User: What surface does this nanobody cover on its target, small serum protein 1-like from Polypteridae?

Target: MMFLAWTLVFSFLGISHSELCIAGQSQMVVTEDGRYVIPTYCTDPFDETIYQSGTKWRTSNCMDCYCEMGGFECCQTKIDVPQNIPDDCIMEFDQNECKYWIFKMDNRSTPC

Starting nanobody: EVQLVESGGGLVQAGGSLRLSCVASGIPLDISILAWYRQPPGNERDWVATILGKYIYYADSVKGRFTVSRDNAKNTLYLQMNSLEPEDTATYYCWDFLFDIWGQGTLVTVSS

Modelled complex:
Amino acid sequence: MMFLAWTLVFSFLGISHSELCIAGQSQMVVTEDGRYVIPTYCTDPFDETIYQSGTKWRTSNCMDCYCEMGGFECCQTKIDVPQNIPDDCIMEFDQNECKYWIFKMDNRSTPC
Amino acid sequence: EVQLVESGGGLVQAGGSLRLSCVASGIPLDISILAWYRQPPGNERDWVATILGKYIYYADSVKGRFTVSRDNAKNTLYLQMNSLEPEDTATYYCWDFLFDIWGQGTLVTVSS
């Protein structure tokens, strides 16, 4: 049986806002010499980048992940969603900074 | 503003089909982990399906009958529901895992 697969286990923590995580586990594979092994590396569930056991990383979609022996856990970063945005302002999400920016609709260099 | 808005619910006969929509505003849907949940009358919310990148996961009770898809150009998540059963009667919610926000829900009633 030859496959590498991630089994995602959703951990639903109720309606809690700040501590939601997903988890995955490498599947057992058969090496070319017939041995069964579980890979110790993890694969990012979004871009499939390989990370070694013991590695922490941030996904391109702003989650913080940790790999241990072929299992990963990724948790939501704390992203503050702006409320009560003035009518003359616009909100944009910055994927690189993992936060929202609020600035004037007619002048992007002017913050609100 | 940041919001999710479901639509497409209604009354349908058993064996029928419906397609639900969830339109996102202020949320970059292409990087999100999105889910459908449902709440039967008088019961807790139950997980229905999740889309994570290119991977889609379904609850056992809906596998083979429900299909999730996403249209990034319209910033919209869909739930195609086929072969509906009275037990599928519920208010259906979309949920964004990364921003921990819910839509207001859309009611689906399946008559026998």

Expert: It covers a largely hydrophobic surface of strands and loops, including target L20, I22, F46, M63, I79 and F93, with polar residues such as Q76 among them. Numbering is sequential along each chain, not an antibody scheme. The structures are computer models, and every outcome is predicted from them rather than measured.

User: What do K54L and Y55K do in CDR2?

Expert: Predicted binding is essentially unchanged. Binder K54 gives up its salt bridge to target E48, and K55 forms one in place of the tyrosine's hydrogen bond as the pose shifts. Moving the charge may simply preserve the pairing. The start remains the running best.

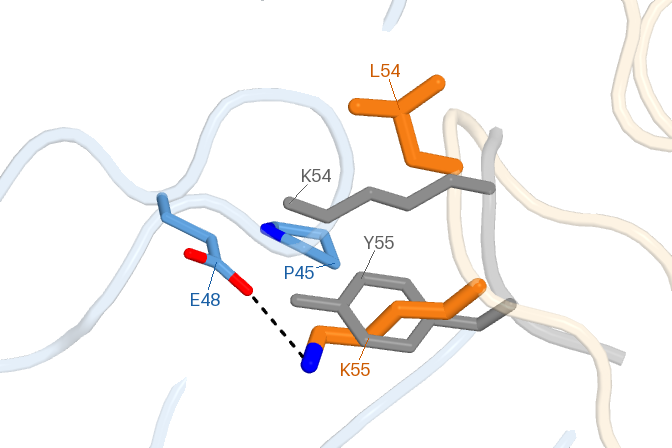
K54L and Y55K near target P45 and E48, with old side chains gray, new ones orange and target residues blue. In every panel, a dashed line is a polar contact in that particular model; a bond that most other predictions lack is treated as absent in the text.

User: What about P28I, G53Q, Y57F and F97Y?

Expert: This mutant is expected to be a weaker binder. Binder F97 originally lies against target L20, C21, I22 and M63, a nonpolar patch that may not suit a hydroxyl. The mutant's placement is uncertain, though, and no single substitution can be blamed.

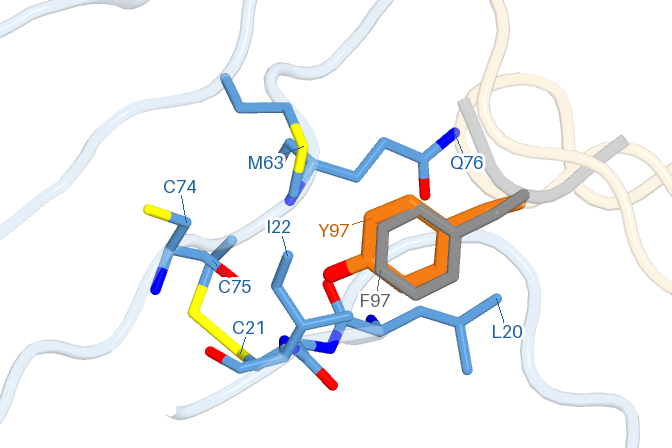
F97Y, laid onto the earlier pose, near target L20, I22 and M63.

User: And I31M, Y55H, F97V and L98T?

Expert: They are predicted to impair binding, and the model finds no reliable arrangement. Binder F97 and L98 both cover target M63 in the start, so smaller side chains could leave it exposed, although the other substitutions may matter too.

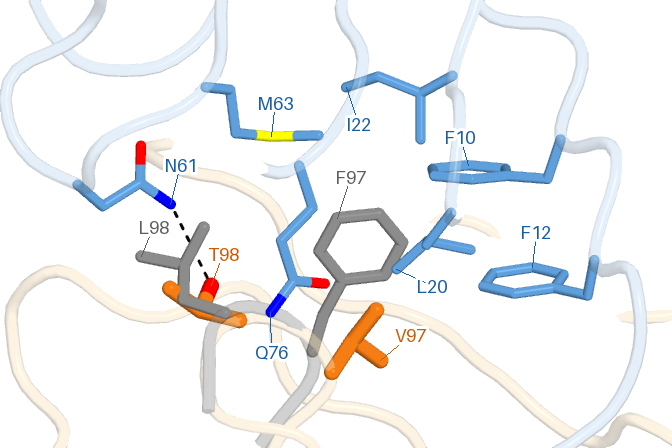
F97V and L98T near target L20, I22, M63 and Q76.

User: How do I33L, G53Y, F99Y and D100N fare?

Expert: The modelled interface deteriorates sharply. Binder F99 originally meets target I79, F93 and Y100, while binder D100 hydrogen-bonds to target H17. With no trustworthy pose, which change matters is unknown.

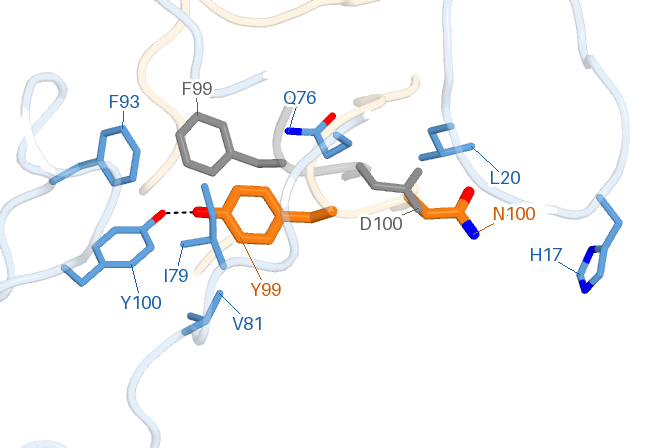
F99Y and D100N near target H17, I79, F93 and Y100.

User: What happens with G26I, P28I, I33Y and D100T?

Expert: A much weaker binder is expected, with an unresolved pose. Binder G26 normally makes a backbone hydrogen bond to target Y100, and I33 nestles against target I22, F46 and M63. Added bulk at either position might crowd CDR1.

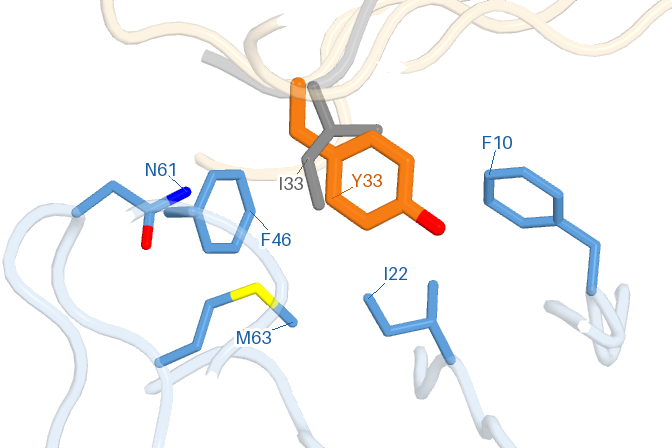
I33Y, laid onto the earlier pose, near target I22, F46 and M63.

User: And Y55P alone?

Expert: It is predicted to impair binding. Proline cannot make the tyrosine's hydrogen bond to target E48, and it restricts the CDR2 backbone. Either could matter, but the model is too uncertain to tell.

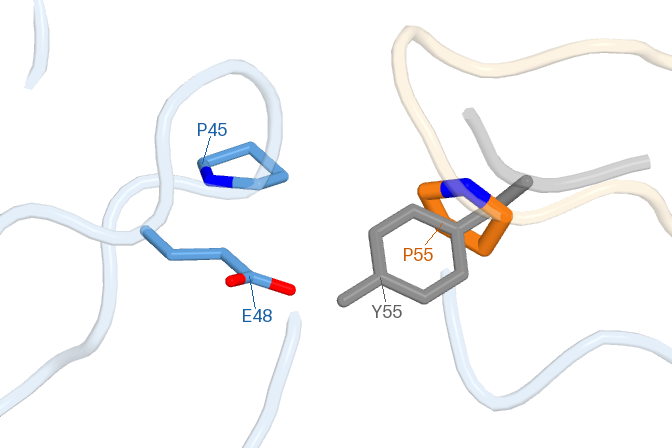
Y55P near target P45 and E48.

User: What about P28V with I33D?

Expert: The modelled interface deteriorates greatly, leaving no dependable pose. Binder P28 originally rests on target F93, and I33 occupies a hydrophobic patch. Burying aspartate's charge there is a plausible cost, though it is not isolated.

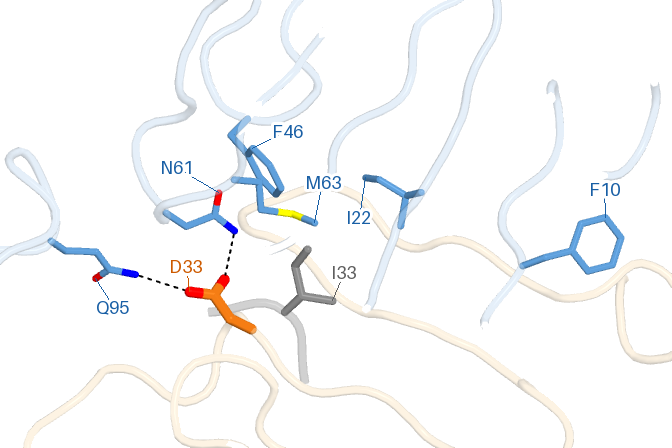
I33D near target I22, F46 and M63.

User: Does L29I in CDR1 matter?

Expert: Predicted binding stays about the same. Neither side chain keeps steady contact with the target, and a new contact between binder L52 and target I22 brings no clear benefit.

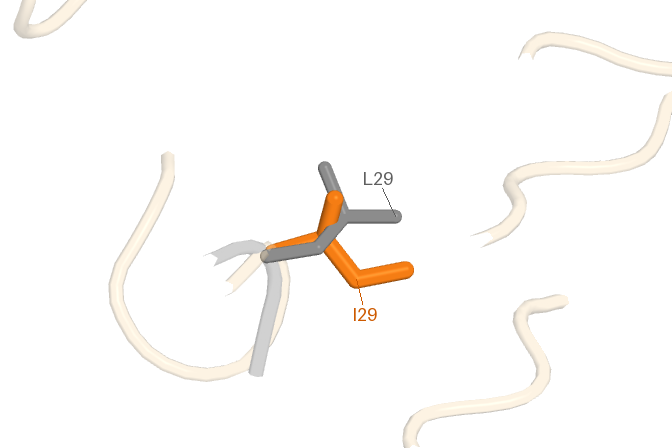
L29I, with no target residue close enough to draw.

User: How about I31T, Y57G, F99L and D100N?

Expert: This mutant is expected to be a weaker binder. It trims side chains that meet target F93 and Q95 (binder I31), L8 (binder Y57) and I79 (binder F99). Lost hydrophobic coverage may be responsible, but its placement is uncertain.

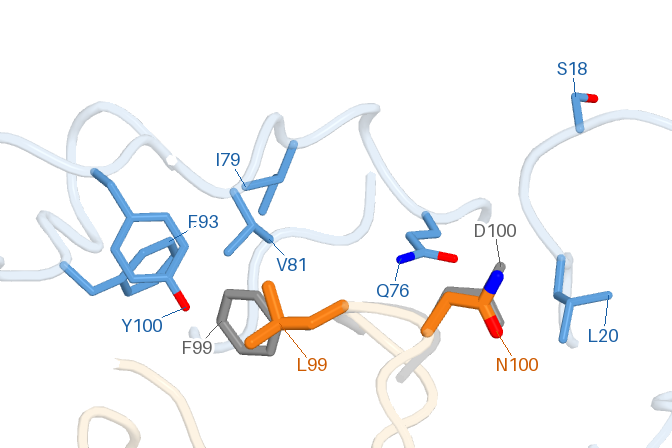
F99L and D100N near target L20, I79, F93 and Y100.

User: What does I33T do?

Expert: It is predicted to improve binding greatly, and becomes the running best. The pose shifts: binder residue 33 leaves target I22, F46 and M63, and threonine instead touches L20 and hydrogen-bonds to Q76. The backbone hydrogen bond of binder I31 switches from target N61 to Q76, while binder F97 moves off target C21 and I22. The smaller side chain may let CDR1 settle against Q76.

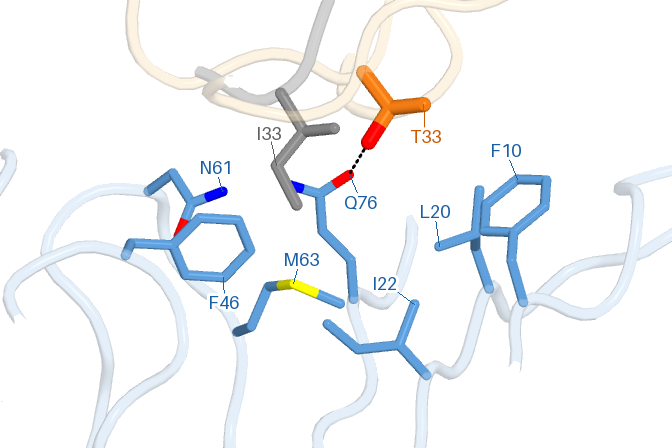
I33T near target L20, I22, M63 and Q76.

User: On that background, what do Y55V and F97Y do?

Expert: The modelled interface deteriorates sharply. Binder V55 loses the tyrosine's contacts with target L8, P45 and F46. Binder Y97 adds hydrogen bonds to the backbone of target S18, L20 and Q76, but binder I31 loses its bond to Q76. Extra hydrogen bonds need not pay off, since polar groups must shed water to form them.

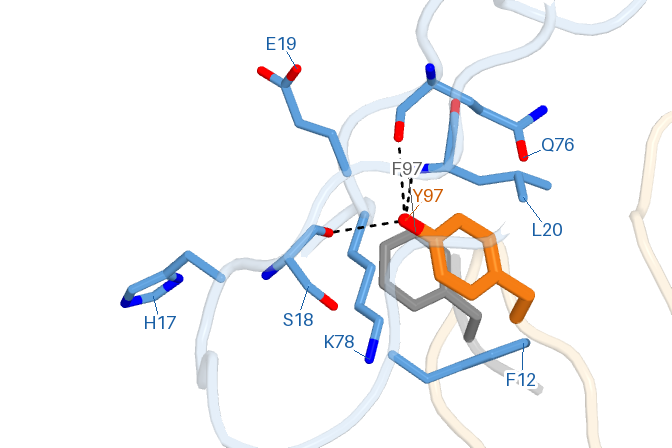
F97Y near target S18, L20, Q76 and K78.

User: And D30W, T50N, Y57N and F99I?

Expert: Together they are expected to make a stronger binder, and all carry into the running best. Where aspartate only grazes target N61, binder W30 spreads across S60, N61 and Q95. Binder N50 meets target F12 more fully, N57 keeps target F10, and I99 holds target I79 and V81 but releases F93 and Y100. The backbone of binder T33 also gains a hydrogen bond to target Q76. Tryptophan's broad face may help, but the credit cannot be divided.

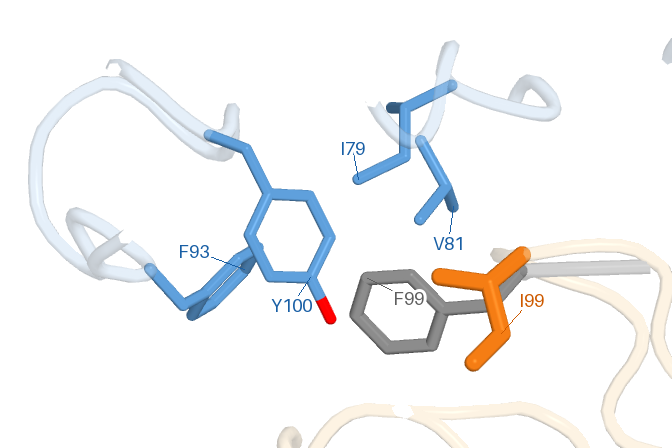
F99I near target I79, V81, F93 and Y100.

User: What about L98F in CDR3?

Expert: It is predicted to impair binding severely. Binder L98 lies against target Q76 and I79, pairing backbone to backbone with I79. The larger ring may not fit this loop arrangement, though no reliable pose confirms that.

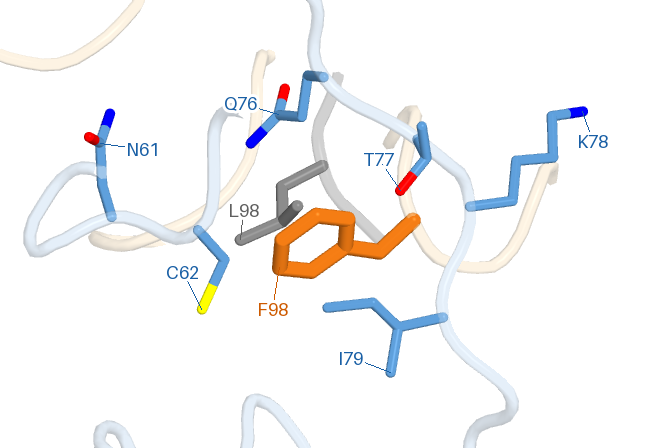
L98F near target C62, Q76, T77 and I79.

User: And Y55I?

Expert: The modelled interface holds roughly level, so the running best stands. Isoleucine only brushes target I22 and F46, giving up the tyrosine's contacts with L8 and P45, including a hydrogen bond. Those appear dispensable, which casts suspicion on F97Y in the earlier pair, although that mutant has valine here.

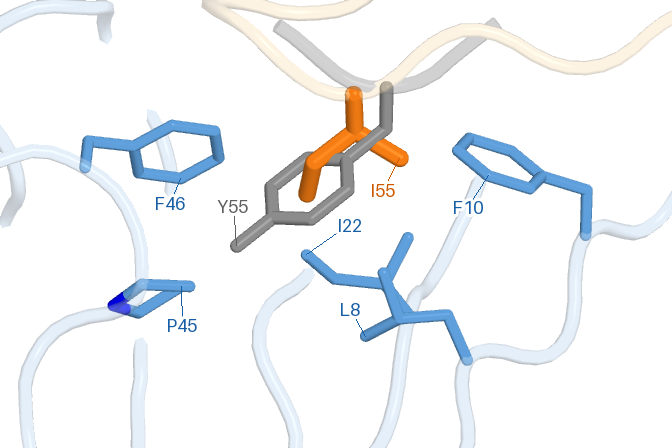
Y55I near target L8, I22, P45 and F46.

User: What do F97G and D100F do?

Expert: A far weaker binder is expected, with no settled pose. Glycine removes the ring lying on target E19, L20, Q76 and K78, and phenylalanine cannot keep binder D100's salt bridge to K78. Either loss could be costly.

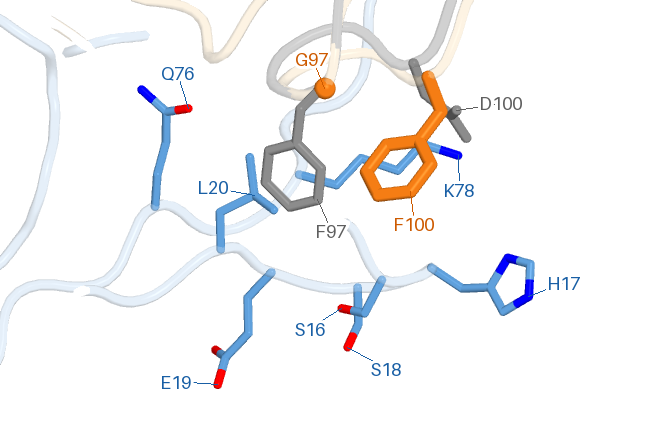
F97G and D100F near target E19, L20, Q76 and K78.

User: What if L98F comes with L34M?

Expert: The modelled interface improves, and the pair joins the running best. Binder F98 keeps leucine's contacts and backbone pairing while also reaching target C62, T77 and F93; binder W30 lets go of target S60. Neither leucine nor methionine at binder position 34 steadily touches the target. Since L98F alone fares so poorly, M34 may help the nanobody accommodate the ring, but the contacts do not show how.

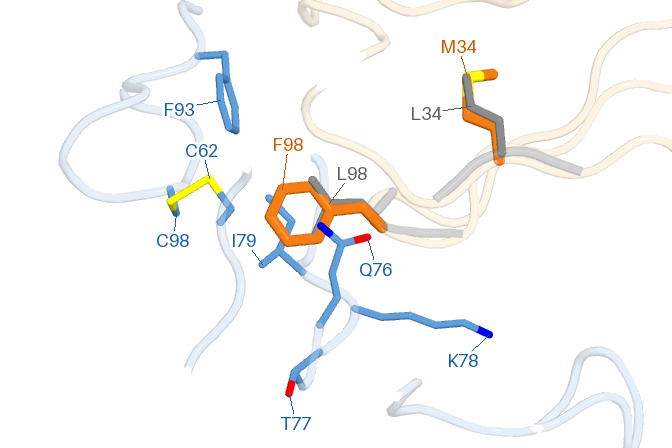
L98F and L34M, with target C62, Q76, T77, I79 and F93.

User: How do I31F, S32T, N57G and D100E fare?

Expert: They are predicted to impair binding greatly, and the pose becomes uncertain. Binder I31 fits among target N61, C62, F93 and Q95, where a ring may be too large. Glutamate keeps the charge facing target K78 but changes its reach. Neither explanation is isolated.

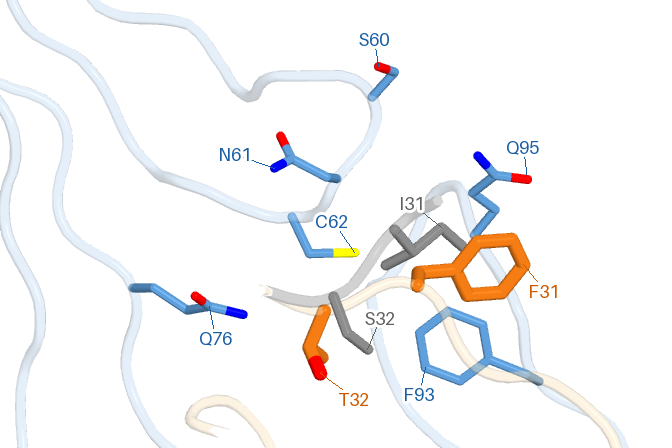
I31F and S32T near target N61, C62, Q76 and F93.

User: What about F98K?

Expert: This mutant is expected to be a much weaker binder. Lysine keeps the backbone pairing with target I79 and hydrogen-bonds to the backbone of C62, but loses T77 and F93. CDR1 is disturbed too: binder I27 leaves target F93, and binder I31 loses its bond to target Q76. This site seems to prefer a nonpolar side chain to a charge.

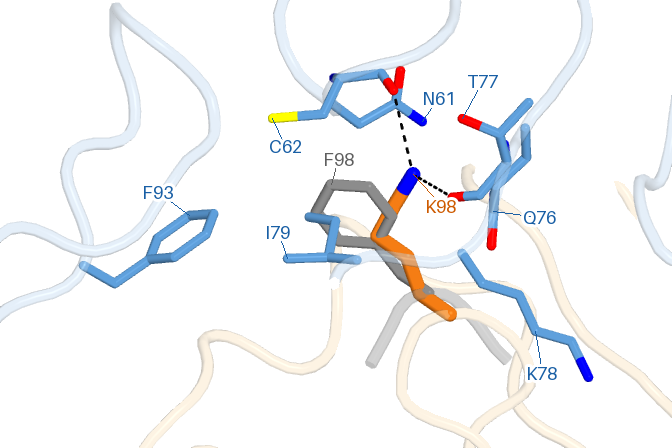
F98K near target C62, Q76, I79 and F93.

User: And T33A?

Expert: Predicted binding hardly changes, and threonine stays. Alanine loses the side-chain hydrogen bond to target Q76 but keeps the backbone one and the contact with L20. This suggests that the gain from I33T owes more to small size than to the hydroxyl.

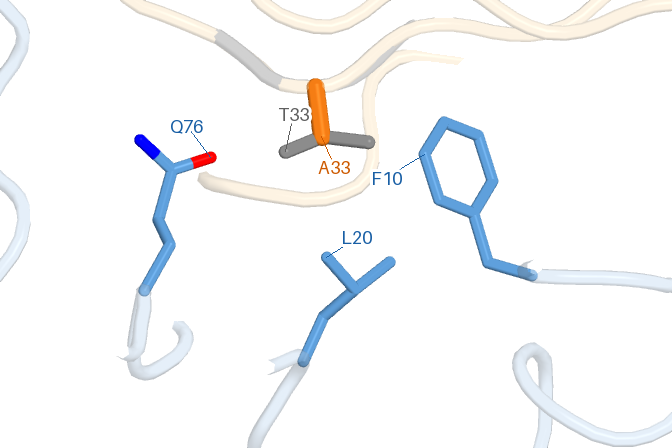
T33A near target F10, L20 and Q76.

User: Which design is best overall?

Expert: The one carrying D30W, I33T, L34M, T50N, Y57N, L98F and F99I. It is expected to be a far stronger binder than the start, and its interface is modelled with confidence.

Final nanobody: EVQLVESGGGLVQAGGSLRLSCVASGIPLWISTMAWYRQPPGNERDWVANILGKYINYADSVKGRFTVSRDNAKNTLYLQMNSLEPEDTATYYCWDFFIDIWGQGTLVTVSS

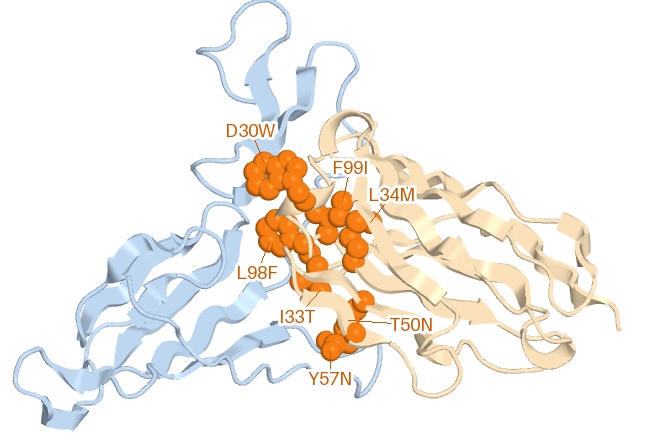
The final complex, with the target pale blue, the binder pale orange and side chains that differ from the start as orange spheres.

User: So what does this target want from a binder?

Expert: The predictions favor CDR1 and CDR3 closing around target Q76 and the hydrophobic residues nearby. In CDR1, that means a small residue at binder position 33, threonine or alanine, with the backbones of 31 and 33 bonding to Q76. Binder I31 covers target C62 and F93, with W30 alongside on target N61 and Q95.

In CDR3, they favor phenylalanine at binder 97 over target L20, and another at 98, backbone-paired with target I79, but only when M34 accompanies it. Binder I99 covers target I79 and V81, and binder D100 supplies a negative charge for target K78. In CDR2, binder L52 covers target F10, I22, F46 and M63, while position 55 accepts tyrosine or isoleucine.

The predictions argue against lysine at binder 98 and proline at 55. Bulk or charge at 33, a ring at 31, and replacing F97 or D100 also look unfavorable, though that evidence comes only from mutants with several substitutions.